The target is a DUF4844 domain-containing protein from Hymenobacter, with this sequence: MNGLIHKLEAYKSRDNFPVKEWANRGLMPSDDDIRQGMNLAVSEFADFLIAQISDGTIEPVDLQDKVQEYFDERDNYDFDTEEREYIVDVQCELVQLVGVNCGDLLF

Its site is built from helices and loops in two stretches of the chain, one with several hydrophobic side chains, the other rich in acidic ones.

The binder is a nanobody, and it starts from this sequence: QVQLQESGGGLVQPGGSLRLSCAASGRTDGILAGSWFRQAPGKEREFVAVADRRGDRTFYADSVQGRFTVSRDDAKNTVYLQMNSLKPEDTAVYYCAIYVQVGPISSERYWGQGTQVTVSA

Folding the sequences together gives this model.
């Protein structure tokens, strides 16, 4: 539990969208302020996941449903298509850490 | 479907210049970015340059910054790479790539066939 929470916390304190990795995707890196907002979106999702698993009683199927509910309630109008896609790629890394199948999620 | 055709490669001496072109055809509405990659023998494909959907903003790999210029002509659906002050290390097959929006948060990347650039004394 502490090790998993530590891994999720790491996503809150790093740059998840480094300019060089963005370029490896063949896309134009977004401005620093937009990338800061993208990292905030990841941090908020990491906090959400930490809250769900800190309970210690949530079952894997219930976690999957909670994650889907999270995405159903979120609106990313502030981001363009490639930015949203990249945020989702990072959020998929996070859900895989907690045993959620990203392929079954609807974004 | 999008098809990409690169042209403009060839043999050039160090210090010389070449201009690569990448013409896109087919369903070209929704293009998000145009970029160039290169692959030298025995190496992985690496990023070179990218221009955003309007061509107003550009970004370059450190190794080509100041020597290469990427641009777009939206009327012709064409992406260009102007390569100046060429070095032997620039020898590679150059690939054009275009990102096209296919859904609200999804895109597809299309690759050209590649064009050979050889820089040799």
């Amino acid at each position: 539990m502490n090790g998993l929470i530590h891994k999720l916390e790491a996503y809150k304190s790093r740059d998840n969208f480094p300019v060089k990795e963005w370029a490896n995707r063949g896309l134009m890196p977004s401005d620093d302020d937009i990338r800061q907002g993208m990292n905030l979106a990841v941090s908020e999702f990491a906090d959400f996941l930490i809250a769900q698993i800190s309970d210690g009683t949530i079952e894997p199927v219930d976690l999957q449903d909670k994650v889907q509910e999270y995405f159903d309630e979120r609106d990313n109008y502030d981001f363009d298509t490639e930015e949203r896609e990249y945020i989702v790629d990072v959020q998929c890394e996070l859900v895989q850490l907690v045993g959620v199948n990203c392929g079954d999620l609807l974004f | 479907q999008v098809q990409l055709q690169e042209s403009g490669g060839g043999l050039v001496q160090p210090g010389g210049s070449l201009r690569l072109s990448c013409a896109a055809s087919g369903r070209t509405d929704g293009i998000l970015a145009g970029s160039w990659f290169r692959q030298a023998p025995g190496k992985e494909r690496e990023f070179v340059a990218v221009a955003d959907r309007r061509g107003d903003r550009t970004f370059y790999a450190d190794s080509v910054q100041g020597r290469f210029t990427v641009s777009r002509d939206d009327a012709k659906n064409t992406v260009y790479l102007q390569m100046n002050s060429l070095k032997p290390e620039d020898t590679a097959v150059y690939y054009c790539a275009i990102y096209v929006q296919v859904g609200p948060i999804s895109s597809e990347r299309y690759w050209g066939q590649g064009t050979q650039v050889t820089v040799s004394a």

Residues are numbered sequentially along each chain, not by an antibody scheme. Every structure and outcome here is computed rather than measured, with binding predicted from how a model scores the interface. The starting nanobody, which the model cannot place reliably on the target, is our first working design.

We begin in CDR2 with R57K, and predicted affinity stays about level. The lysine is modelled against the target's M28, forming a salt bridge with D31. There is no earlier pose to compare with, but both side chains are long and positive, which may be why the exchange matters little. We keep the arginine.

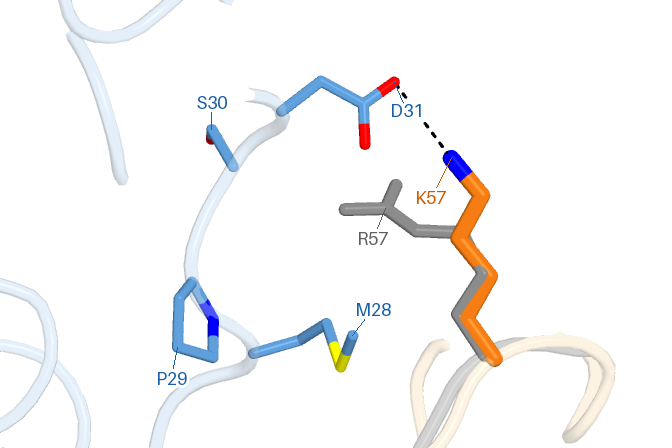
R57K is shown near target M28 and D31, with the old side chain gray, the new one orange and the target's residues blue. Dashes in these pictures mark polar contacts in a single prediction; some don't hold up in repeat predictions, and the text doesn't count them.

F59W, also in CDR2, is predicted to bind better. Where the phenylalanine had no dependable placement, the tryptophan lies against target V19, A23, M28 and P29. These form a nonpolar patch, and the larger ring system plausibly covers more of it. This variant becomes the working design.

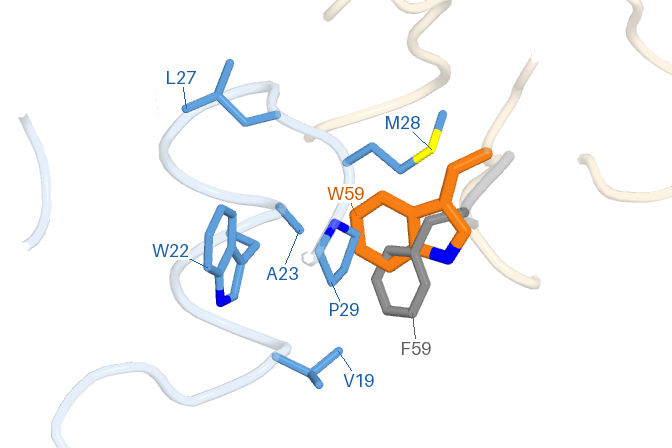
F59W is shown with target V19, A23, M28 and P29.

In CDR3, R109F scores far below the working design. The arginine was hydrogen bonding to the target's backbone at N24 and R25, and with phenylalanine the nanobody has no reliable pose. A phenyl ring cannot donate those bonds, a likely reason for the loss. R109 stays.

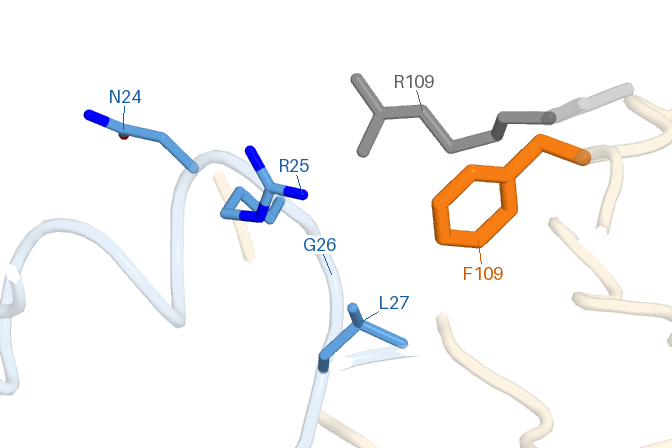
R109F appears beside the target's N24 to L27.

Next comes V50P+P104Y, and predicted affinity falls sharply. In CDR2, V50 was resting on target G26, L27 and M28, while P104 in CDR3 only grazed T81 and R84. The variant cannot be placed with confidence and is dropped. Proline may distort the backbone at position 50, though this pair alone cannot tell us which edit is responsible.

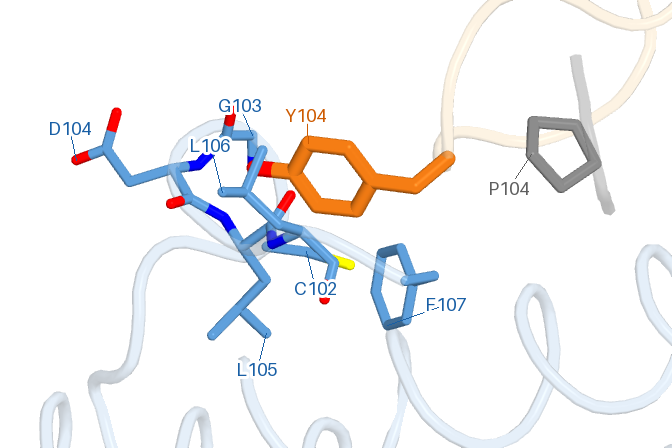
P104Y, with the variant laid onto the earlier design's pose, is shown with target C102 to F107.

W59Y+R109L is far inferior by the score. It removes both the tryptophan from the target's nonpolar patch and the arginine from the target backbone at N24 and R25, and no convincing complex remains. Tyrosine offers less surface, and leucine's side chain offers no hydrogen bonds, so either could be at fault. Neither is kept.

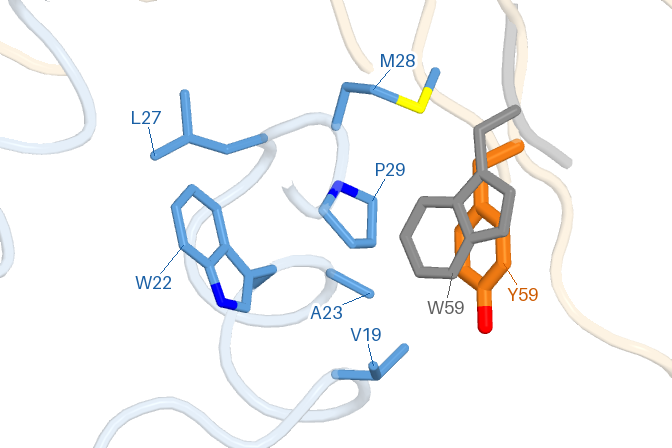
W59Y is drawn among target V19, A23, M28 and P29.

With Q101T+S107R, both in CDR3, the nanobody is predicted to bind much worse. Q101 lay against target T81 and hydrogen bonded to it, while S107 held target E85 through backbone and side-chain hydrogen bonds. The variant has no settled pose, and we set it aside. Threonine may be too short, or arginine too bulky, however attractive its charge looks beside a glutamate.

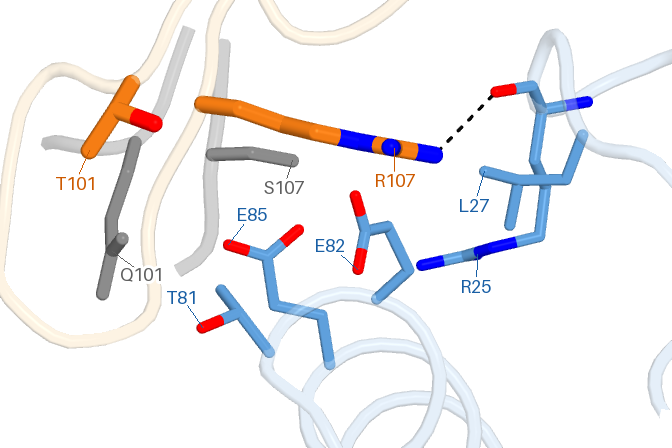
Q101T+S107R is shown with target T81, E82 and E85.

V50N, on its own, sends predicted affinity far down. The valine's fit against the target's G26 to M28 loop gives way to an uncertain placement of the whole binder. Presumably a polar amide is costly to bury against leucine and methionine. The valine remains.

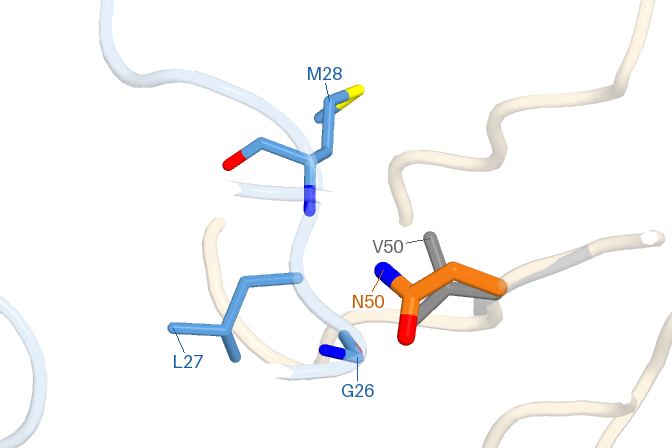
V50N appears with target G26, L27 and M28.

Back in CDR3, R109N scores far below the working design. Again no trustworthy pose survives the loss of arginine's bonds to target N24 and R25. Asparagine can donate hydrogen bonds, so polarity alone seems insufficient, and arginine's reach or charge probably matters. The edit is discarded.

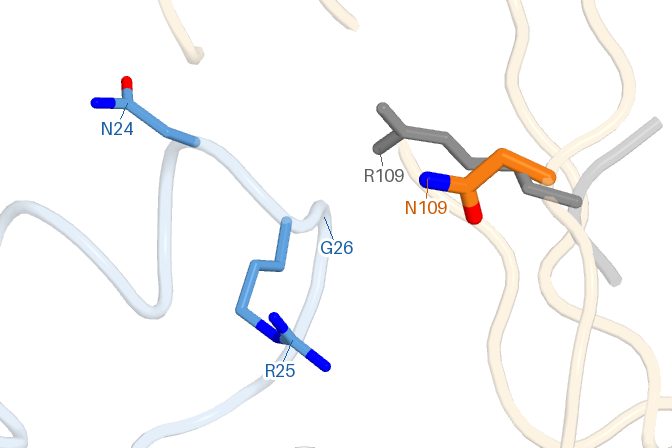
R109N is drawn beside target N24, R25 and G26.

R53L, in CDR2, leaves the score essentially unchanged. The arginine only brushed target T81 and E82, and the leucine makes no lasting contact. In this design there is apparently little at that position to lose, and we carry on with R53.

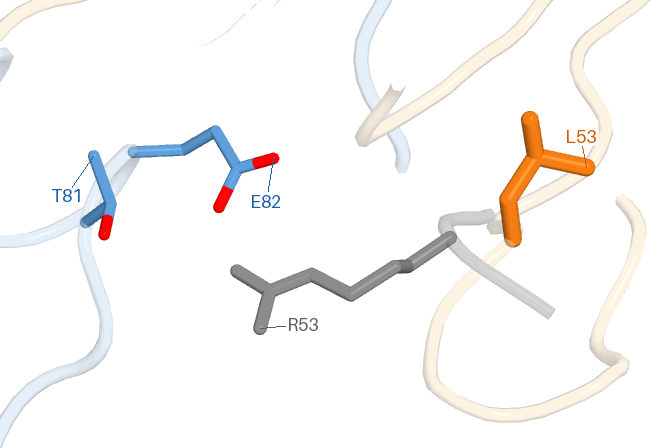
R53L is shown near target T81 and E82.

Now take L32I+P104Y, which is superior by the score. In CDR1, L32 touched target T81 and E82, and the isoleucine keeps only E82. In CDR3, proline's glancing contact gives way to a tyrosine that lies against target D75 and R84, with a backbone hydrogen bond to R84. Elsewhere, the binder's framework residue F37 gains contact with target N24, and its R109 with target R25.

The tyrosine's added surface is a tempting explanation, but the credit belongs to the pair. Since Y104 is tolerated here, V50P looks the likelier culprit in the earlier pairing. Both L32I and P104Y enter the working design.

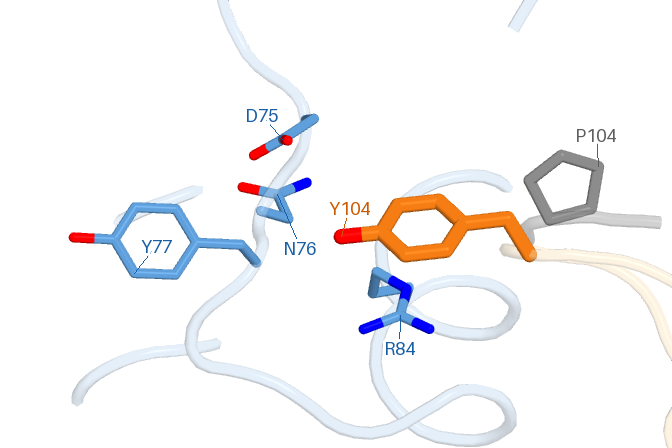
P104Y is shown with target D75, N76, Y77 and R84.

With Y104K, predicted affinity falls. The lysine merely skims target T81 and R84, giving up the tyrosine's packing and backbone bond. The losses spread: the binder's I32 leaves target E82, its R53 loses a salt bridge that the working design now makes to E82, and its I105 leaves target V88. A broad ring seems to steady this region better than a flexible positive chain, even with acidic residues nearby. We retain Y104.

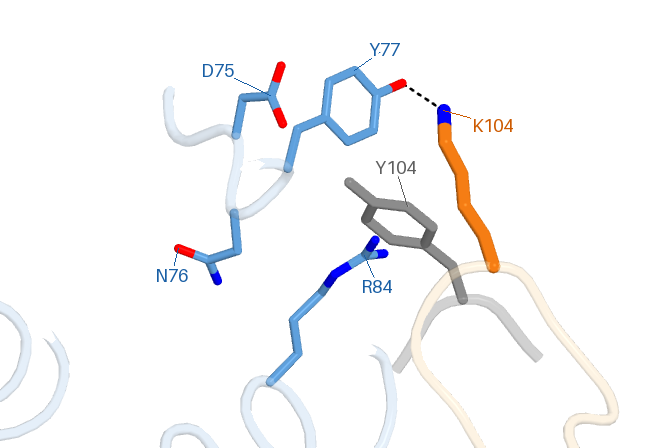
Y104K appears alongside target D75, N76, Y77 and R84.

V50H is predicted to bind far worse. Valine sat against target G26, L27 and M28, whereas with histidine the model finds no clear arrangement. The ring is probably too large or too polar for that space, and it is not adopted.

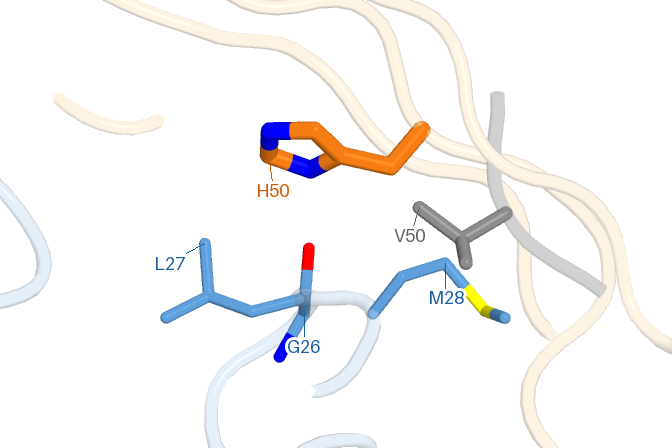
V50H is drawn against target G26, L27 and M28.

At the same position, V50T scores on a par with the working design. Threonine preserves valine's contacts and adds a hydrogen bond to the backbone of target G26, while the binder's W59 picks up target L27. Because threonine has nearly valine's shape, unlike proline, asparagine or histidine, this position appears to select for a small, branched side chain. The new bond may only repay the cost of burying a hydroxyl. V50 stays.

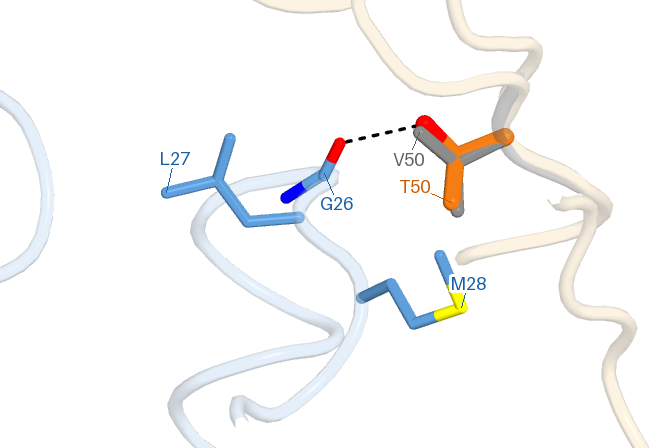
V50T is shown by the target's G26, L27 and M28.

Y99R, in CDR3, raises predicted affinity. The tyrosine leaned on target L27. The arginine keeps that contact, extends along target R25 and hydrogen bonds to its backbone, although the binder's framework residue F47 loses touch with target G26. Arginine likely suits this spot because its long stem can pack while its tip donates to a backbone carbonyl. The edit joins the working design.

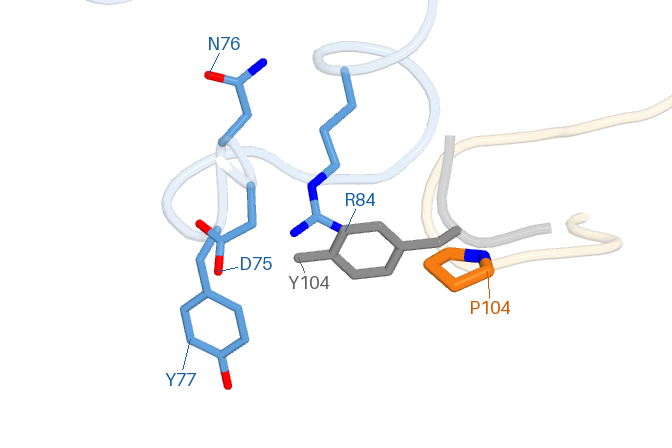
Y104P is shown with target D75, N76, Y77 and R84.



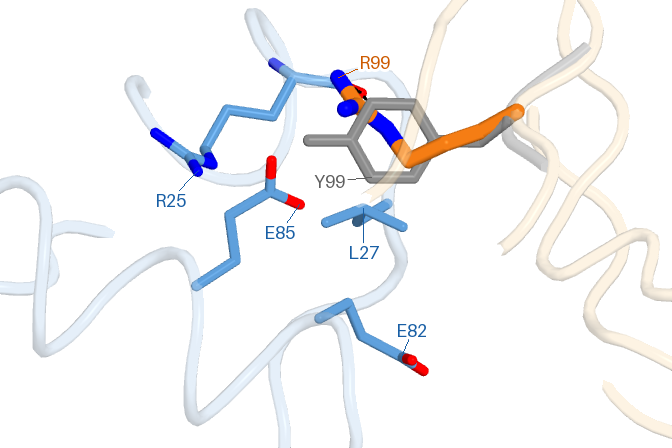
Y99R is drawn with target R25, L27, E82 and E85.

Just before that edit is made, while the working design still has Y99, the variant Y104P+R109V scores below it. Proline makes backbone hydrogen bonds to target T81 and R84 but lacks the tyrosine's packing, and valine makes no steady contact where arginine held target N24 and R25. The binder's Y99 gains target G26, while its I32 loses target E82. Either edit could explain the drop, and neither is carried forward.

Built on the design with R99, R57V+S107Y is far inferior by the score. R57 lay against target M28 and formed a salt bridge with D31, S107 bonded to target E85, and the variant has no dependable pose. Valine cannot make the salt bridge, and tyrosine may crowd the serine's place, but we cannot separate the two effects. Both edits are dropped.

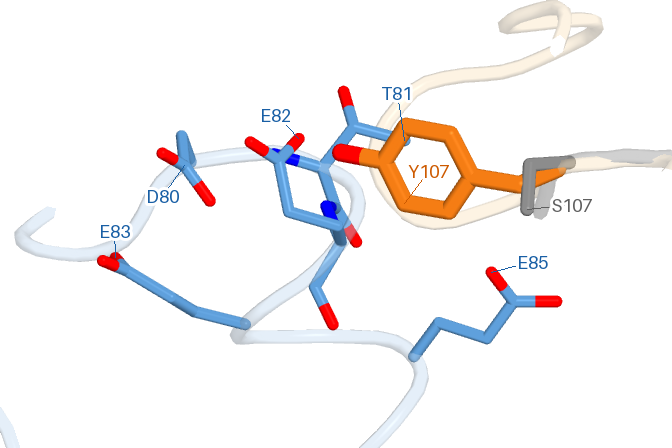
S107Y, with the variant laid onto the earlier design's pose, is shown with target T81, E82 and E85.

The best design overall carries L32I+F59W+Y99R+P104Y. It is predicted to bind far better than the start, with a confidently modelled interface, and its sequence is: QVQLQESGGGLVQPGGSLRLSCAASGRTDGIIAGSWFRQAPGKEREFVAVADRRGDRTWYADSVQGRFTVSRDDAKNTVYLQMNSLKPEDTAVYYCAIRVQVGYISSERYWGQGTQVTVSA

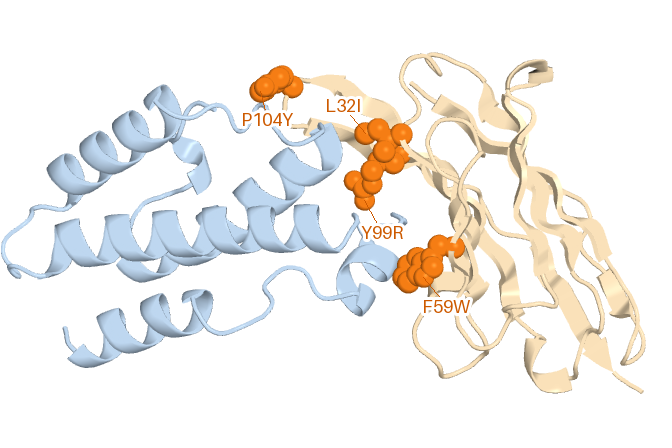
The whole final complex is shown with the target pale blue, the binder pale orange and the side chains that differ from the start as orange spheres.

So what does this target want? Along its stretch from V19 to D31, the predictions favor a binder with a broad aromatic at 59, a small branched residue at 50, and arginines at 99 and 109 that reach the target's backbone. A positive side chain at 57 pairs with target D31.

Along the acidic stretch, they favor tyrosine at binder position 104 together with isoleucine at 32, with the binder's Q101 and S107 left to hydrogen bond to target T81 and E85. They argue against asparagine or histidine at 50, lysine at 104, and giving up the arginine at 109. Proline at 50 and bulky residues at 107 also look risky, though that evidence comes only from paired edits.